Mutating a nanobody against Si:ch211-66k16.27

A histidine, set in a loop just before a helix, marks this site on Si:ch211-66k16.27, a protein from Otomorpha. A second loop and its flanking helices lie alongside. All structures and binding effects here come from computation, with nothing measured.

The target, possibly one domain of the protein: ATFSLREKAQFVDKNYAALIQKVSSVMAIADELKNKGMIHEEKYSEIRAEQTNQGKMRMLFEALNSGGDRVKNDFYYALRDHEPYLFKDLGT

The starting nanobody: QVQLQESGGGLVQTGGSLRLSCKASGRSFSIYAMAWSRQAPGKQREFVASINDSGDDTYYSGSVKGRFTVSRDNAKETVYLQMNDLKPEDSAVYYCAAALINFPASDEEYYGYWGRGTQVTVSS

Predicted starting complex, target first:
């Protein structure tokens, strides 16, 4: 189905707990977002410094929440590209 | 998380000037991009101006370019909007916004943190 900007951001918010527990490619996603300017370099460094994928994802969500629907949309597509099976399982 | 409080609004005559301030509290003001938006009664909220984390890159809507200047003082954790040559159509509630992005985005949907607003009224 075709999703609006808001619906893609809501998908990200609705799946907060699952994303924290299941995303393994956190740094690949963060690299892409940093490269697009969607995460400030100091926040990126904080994400990289976290020792677990869960900690990295929690820190990444802090950046996503600050950046509103547009930043969450970029995350949505990065998730699709780097975690395609998880993305399908979450029901998009 | 950052909390934002705007001040400096008020009543001013056409052709006059006002300076708005937005004080941030919370962590890490110096890494936030900041923006100003406004909303007049019965109209959609519209972007006004934005500024990146260091203050060296700015962007303005066409309706305010040349009349308004956005700036910041990271030591005081404050962003400013200097509004010159004010017109009645500038009357609105002005909002400050923040995001952990590294460019002065002009689309309000890049900003997740918003202040409560300050009223500006320009009389003819």
């Amino acid at each position: 189905a075709t999703f609006s900007l808001r619906e893609k951001a809501q998908f990200v918010d609705k799946n907060y707990a699952a994303l924290i527990q299941k995303v393994s490619s956190v740094m690949a996603i963060a690299d892409e977002l940093k490269n697009k300017g969607m995460i400030h370099e100091e926040k990126y460094s904080e994400i990289r410094a976290e020792q677990t994928n869960q900690g990295k994802m929690r820190m990444l969500f802090e950046a996503l929440n600050s950046g509103g629907d547009r930043v969450k949309n970029d995350f949505y597509y990065a998730l699709r590209d780097h975690e395609p099976y998880l993305f399908k399982d979450l029901g998009t | 998380q950052v909390q934002l409080q705007e001040s400096g609004g008020g009543l001013v005559q056409t052709g006059g000037s006002l300076r708005l301030s937005c004080k941030a509290s919370g962590r890490s003001f110096s890494i936030y991009a900041m923006a100003w938006s406004r909303q007049a009664p019965g109209k959609q909220r519209e972007f006004v101006a934005s500024i990146n984390d260091s203050g060296d890159d700015t962007y303005y809507s066409g309706s305010v370019k040349g009349r308004f200047t956005v700036s910041r003082d990271n030591a005081k954790e404050t962003v400013y909007l200097q509004m010159n040559d004010l017109k009645p159509e500038d009357s609105a509630v002005y909002y400050c916004a923040a995001a952990l992005i590294n460019f002065p985005a002009s689309d309000e949907e890049y900003y997740g943190y918003w202040g409560r607003g300050t009223q500006v009224t320009v009389s003819s």

Numbering is sequential along each chain, without an antibody scheme. Each step mutates the parent sequence, meaning the best nanobody so far, and is compared with it.

Q: Step 1 makes Y113F in CDR3. What happens?

A: Predicted affinity is lower. Both rings pack against target S66, so the contacts do not explain the loss, though the tyrosine hydroxyl evidently contributes something. Y113 stays.

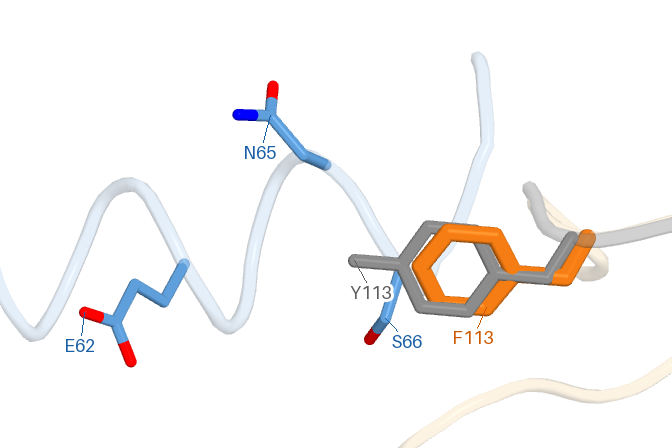
Y113F beside target E62, N65 and S66, with the old side chain gray, the new one orange and target residues blue. Only one of the repeated predictions is pictured each time, with dashes for its possible hydrogen bonds; only those that persist from model to model count as bonds in the text.

Q: How does step 2, Y111E/G112I in CDR3, fare?

A: Predicted affinity is far lower, and neither mutation is kept. In the parent, Y111 grazes target S66, G67 and G68, while G112 hydrogen-bonds to S66, backbone to backbone. The variant has no reliable placement. Branched isoleucine may crowd the glycine's spot, but either mutation could be responsible.

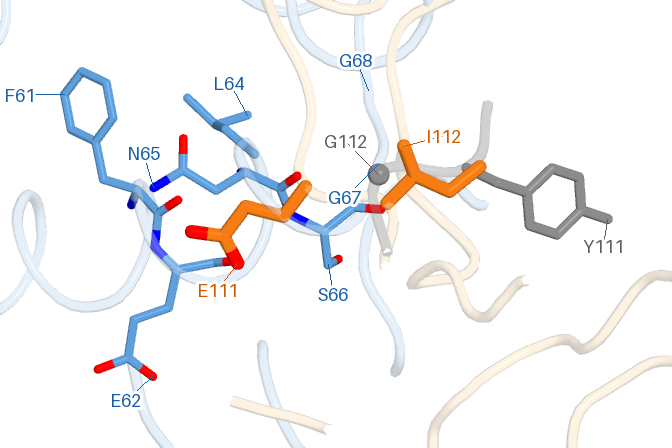
Y111E/G112I overlaid on the parent pose, near target S66, G67 and G68.

Q: Step 3 pairs D53E in CDR2 with F103H in CDR3. What follows?

A: The pair gives much lower predicted affinity and is dropped. D53 hydrogen-bonds to and packs against target H40, and F103 rests on target G37 and M38. With a longer acid and a more polar ring, the binding geometry becomes uncertain; their effects cannot be separated.

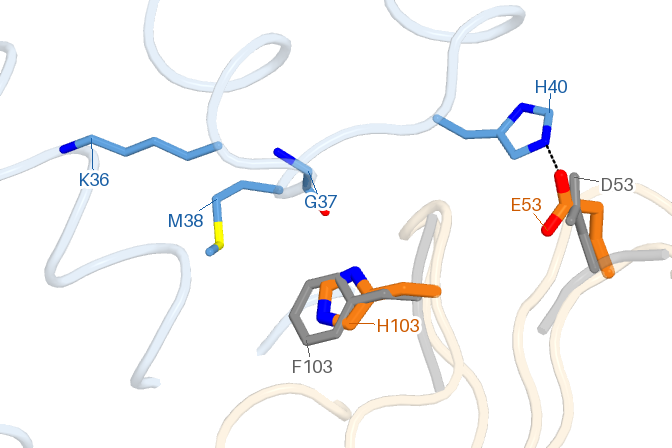
D53E/F103H with target G37, M38 and H40.

Q: What comes of Y110T/Y113L, both in CDR3, at step 4?

A: Predicted affinity is much lower, so both tyrosines remain. Y110 lies against target M38 and R70, and Y113 against target S66. Losing both rings probably removes too much packing surface, and the model cannot dock the variant convincingly.

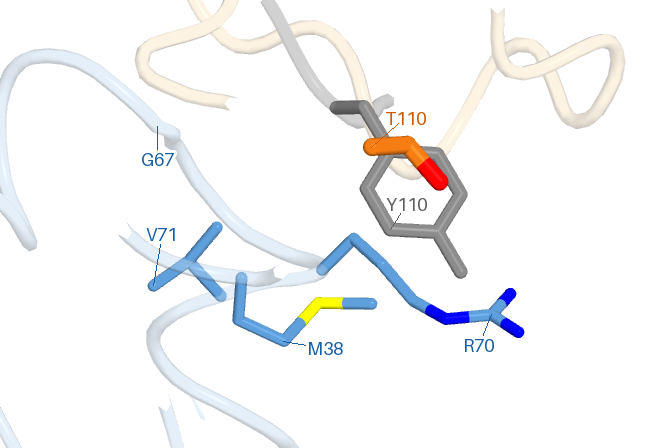
Y110T with target M38, R70 and V71.

Q: Step 5 tries D107Y in CDR3. What is the result?

A: Predicted affinity is far lower, with no dependable pose. D107 forms a salt bridge with target R70, which neutral tyrosine cannot do. The charge pair probably helps hold the loop in place, and D107 is retained.

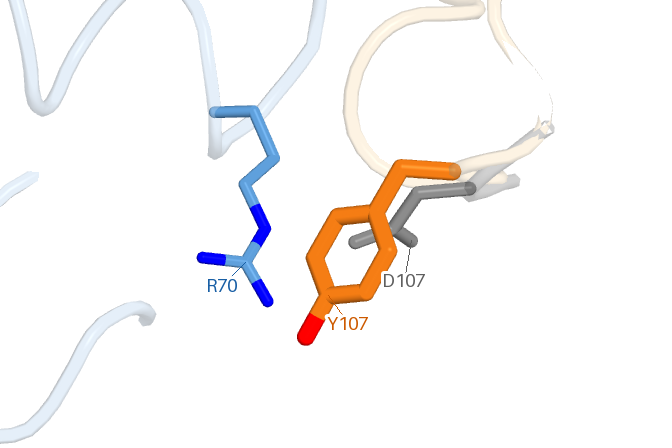
D107Y overlaid on the parent pose, beside target R70.

Q: And Y110I alone, in step 6?

A: This too leaves predicted affinity far lower and is discarded. The tyrosine's packing on target M38 and R70 gives way to an unresolved arrangement. Hydrophobicity seems insufficient: a flat ring can lie along methionine and arginine side chains as a short, branched group cannot.

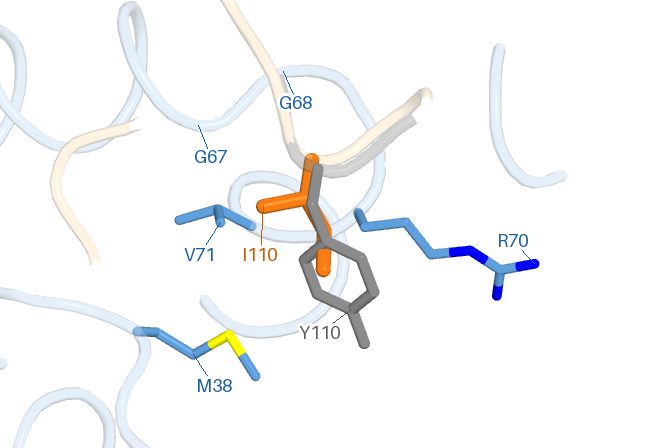
Y110I overlaid on the parent pose, near target M38 and R70.

Q: What does G112D do in step 7?

A: It sends predicted affinity sharply lower, and no trustworthy complex emerges. The backbone bond from G112 to target S66 brings the chains close, perhaps leaving no room for a side chain. Glycine stays.

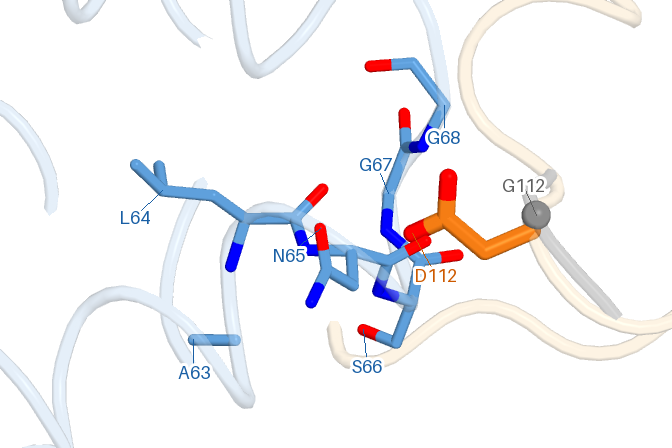
G112D overlaid on the parent pose, near target N65, S66 and G67.

Q: Step 8 brings E109S to CDR3. How does it compare?

A: Predicted affinity is higher, and E109S enters the parent sequence. Glutamate packed on target L5 and formed a salt bridge with target R70. Serine gives up both, but hydrogen-bonds to R70 and preserves the backbone bonds to target D69 and R70. A small polar residue may fit this close approach better, especially with D107 already supplying a countercharge.

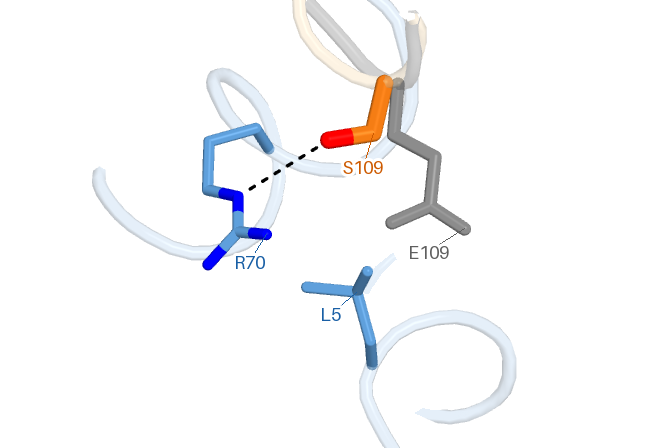
E109S with target L5 and R70.

Q: What is the effect of Y110G in step 9?

A: Predicted affinity is far lower, and the mutation is set aside. Glycine has no side chain to lay against target M38 and R70, and the model finds no firm pose. As with isoleucine, the missing ring is the likely cause.

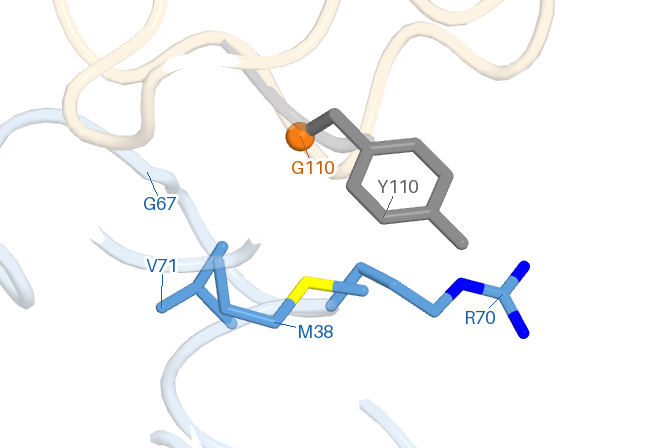
Y110G overlaid on the parent pose, near target M38 and R70.

Q: Step 10 makes L100M in CDR3. What changes?

A: The variant has higher predicted affinity and becomes the parent. Like leucine, methionine hydrogen-bonds through its backbone to target H40 and S66 and packs on S66. It also reaches target K43, plausibly because it is longer and unbranched. Nearby, binder N102 gains a hydrogen bond to the backbone of target I39.

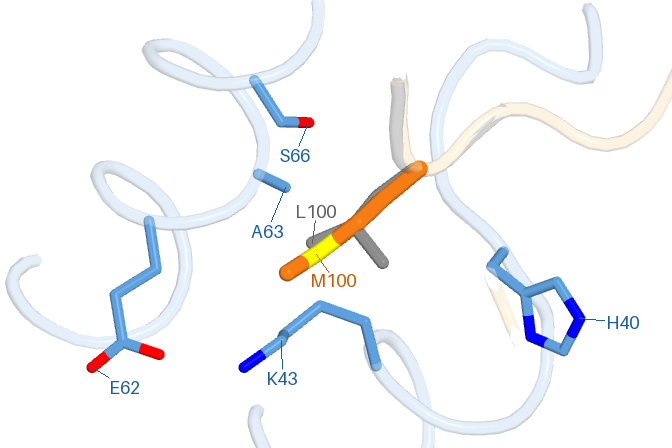
L100M with target H40, K43 and S66.

Q: How about step 11, R27K in CDR1 with N102S in CDR3?

A: Predicted affinity is higher, and both mutations carry forward. In the parent, R27 forms a salt bridge with target E62 but sits near the like charge of target K43; K27 makes no lasting contact. S102 keeps the backbone bond to target G37 and exchanges asparagine's G37 packing and I39 bond for a side-chain bond to the G37 backbone. Either eased repulsion or a neater loop fit could account for the gain.

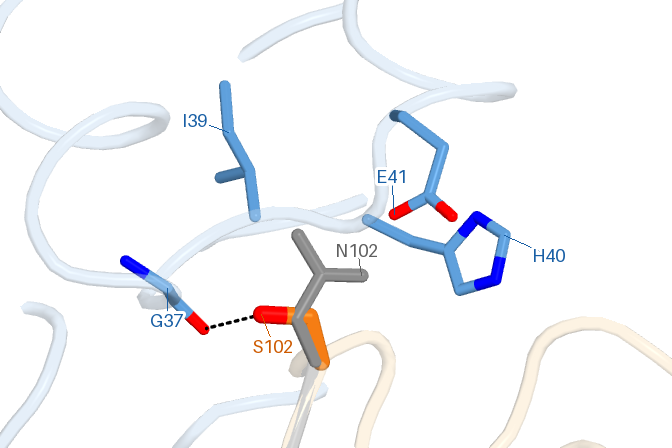
N102S with target G37, I39, H40 and E41.

Q: Step 12 combines Y32I in CDR1 with S102K. What results?

A: Predicted affinity is much lower, and the parent stands. K102 loses serine's side-chain bond to target G37 but packs on G37 and E41, hydrogen-bonds to H40 and forms a salt bridge with E41. I32 loses tyrosine's slight touch on target S66, and binder Y113 stops packing on target N65. Y32 may support CDR3, but neither mutation is isolated. New contacts alone do not guarantee a gain.

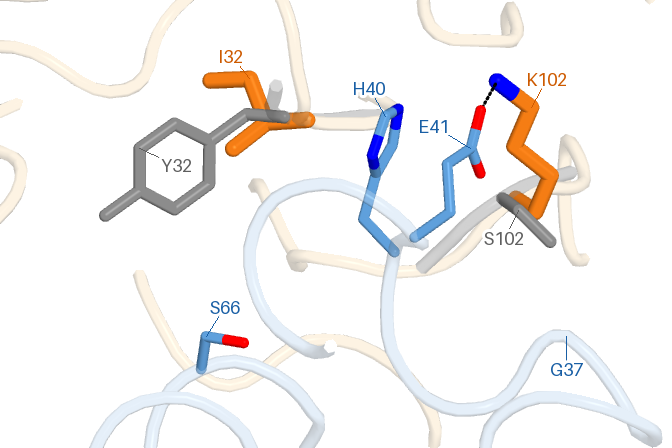
Y32I/S102K with target G37, H40, E41 and S66.

Q: What does step 13, M100H, give?

A: It gives far lower predicted affinity and is rejected. M100 bonds to target H40 and S66 and packs on K43 and S66, whereas the histidine variant cannot be placed with confidence. A rigid polar ring probably suits this space less than the aliphatic chains of leucine and methionine.

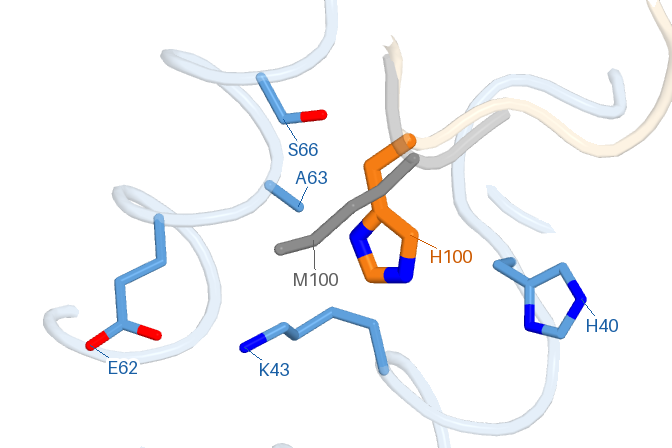
M100H with target H40, K43 and S66.

Q: Where does S109R lead in step 14?

A: Predicted affinity is far lower, so serine remains. The nanobody shifts, the hydrogen bonds to target D69 and R70 disappear, and R109 only brushes target G67. A long positive side chain is presumably unwelcome beside R70.

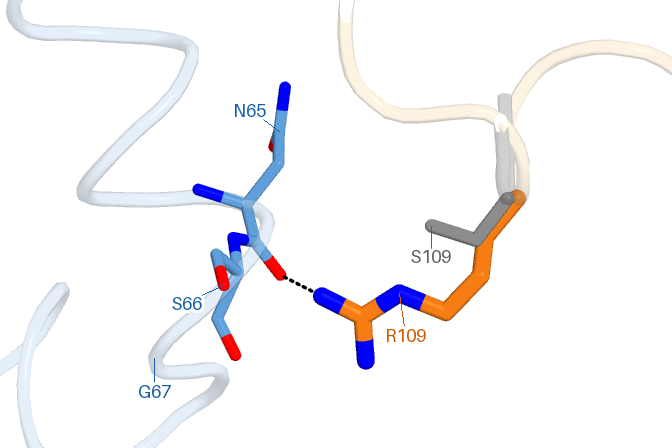
S109R near target N65, S66 and G67, with the old binder overlaid on the new pose.

Q: Step 15 introduces I31Y in CDR1. What happens?

A: Predicted affinity is essentially unchanged, and I31 stays. Isoleucine packs on target H40 and E42. Tyrosine does too, also reaching target K43 and E46 and hydrogen-bonding to E46. These additions may be too exposed to water to count for much.

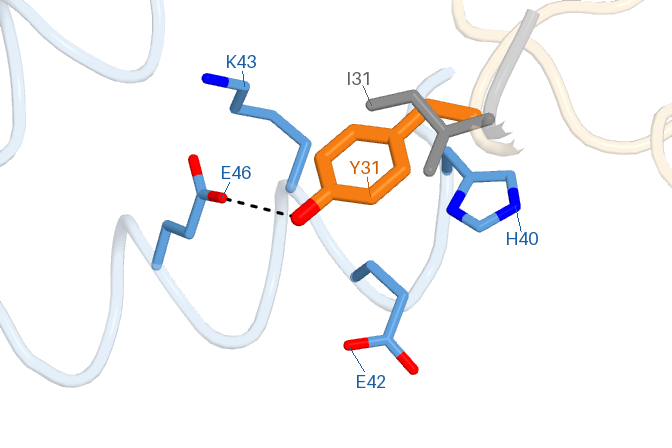
I31Y with target H40, E42, K43 and E46.

Q: How does G112R fare in step 16?

A: Predicted affinity ends up much lower, and glycine is kept. The parent's backbone bond to target S66 gives way to an uncertain docking. Since both charges fare badly here, size or backbone flexibility is the likelier issue.

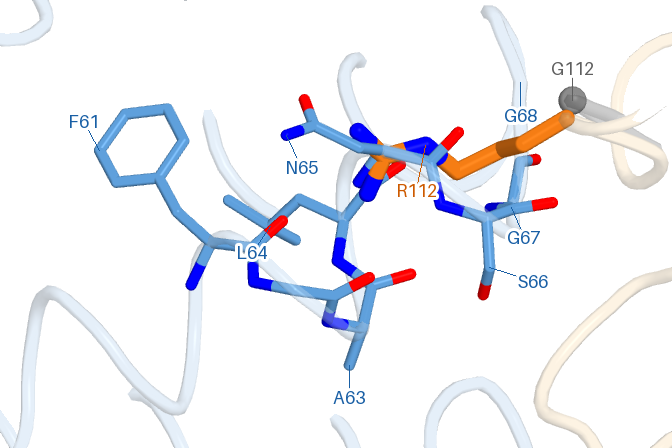
G112R overlaid on the parent pose, near target N65, S66 and G67.

Q: What follows from I31M in step 17?

A: Predicted affinity stays about level, so the parent is unaltered. Methionine retains the packing on target H40 and E42 and adds K43, while binder Y110 gains a backbone bond to target G68. Position 31 appears tolerant of different bulky residues.

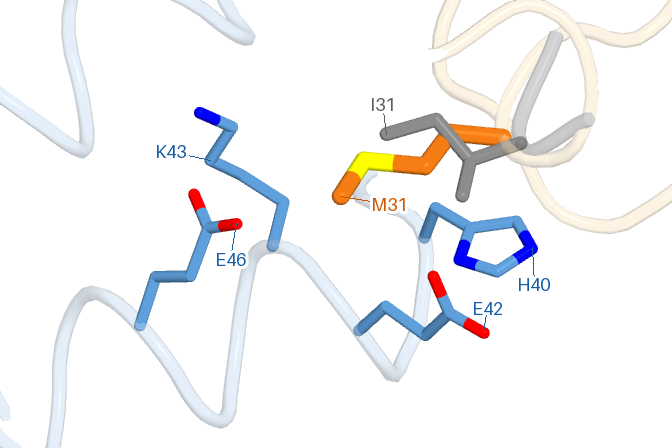
I31M with target H40, E42 and K43.

Q: Step 18 makes A99G in CDR3. What is the outcome?

A: Predicted affinity is far lower, and alanine is retained. A99 skims target S66 and G67, and glycine skims only S66. So small a contact change hardly explains the drop; glycine may loosen the loop just before M100.

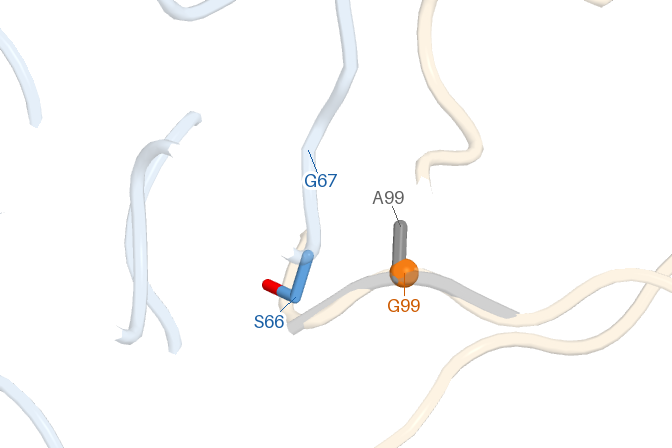
A99G with target S66 and G67.

The best design overall carries R27K/L100M/N102S/E109S, with a confidently modelled interface and much higher predicted affinity than the start.

Its sequence: QVQLQESGGGLVQTGGSLRLSCKASGKSFSIYAMAWSRQAPGKQREFVASINDSGDDTYYSGSVKGRFTVSRDNAKETVYLQMNDLKPEDSAVYYCAAAMISFPASDESYYGYWGRGTQVTVSS

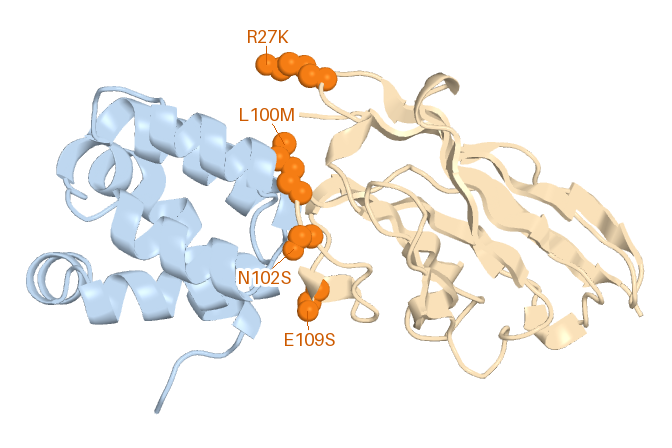
The final complex, with the target pale blue, the nanobody pale orange and side chains that differ from the start as orange spheres.

The predictions favor a CDR3 that hydrogen-bonds along the target's backbone, with binder 100 at H40, 102 at G37, 109 at D69 and R70, and 112 at S66. They favor methionine at 100, small polar serine at 109 and glycine at 112, supported by alanine at 99. Target R70 is best met by binder D107 and the ring of Y110, which also covers target M38, while tyrosine at 113 suits target N65 and S66. Binder D53, S102 and F103 serve the G37 to H40 loop, though they were varied only in pairs, and position 31 accepts isoleucine, methionine or tyrosine.

The predictions argue against side chains at 112, a polar ring at 100, arginine at 109, glycine at 99, and losing either the ring at 110 or the acid at 107.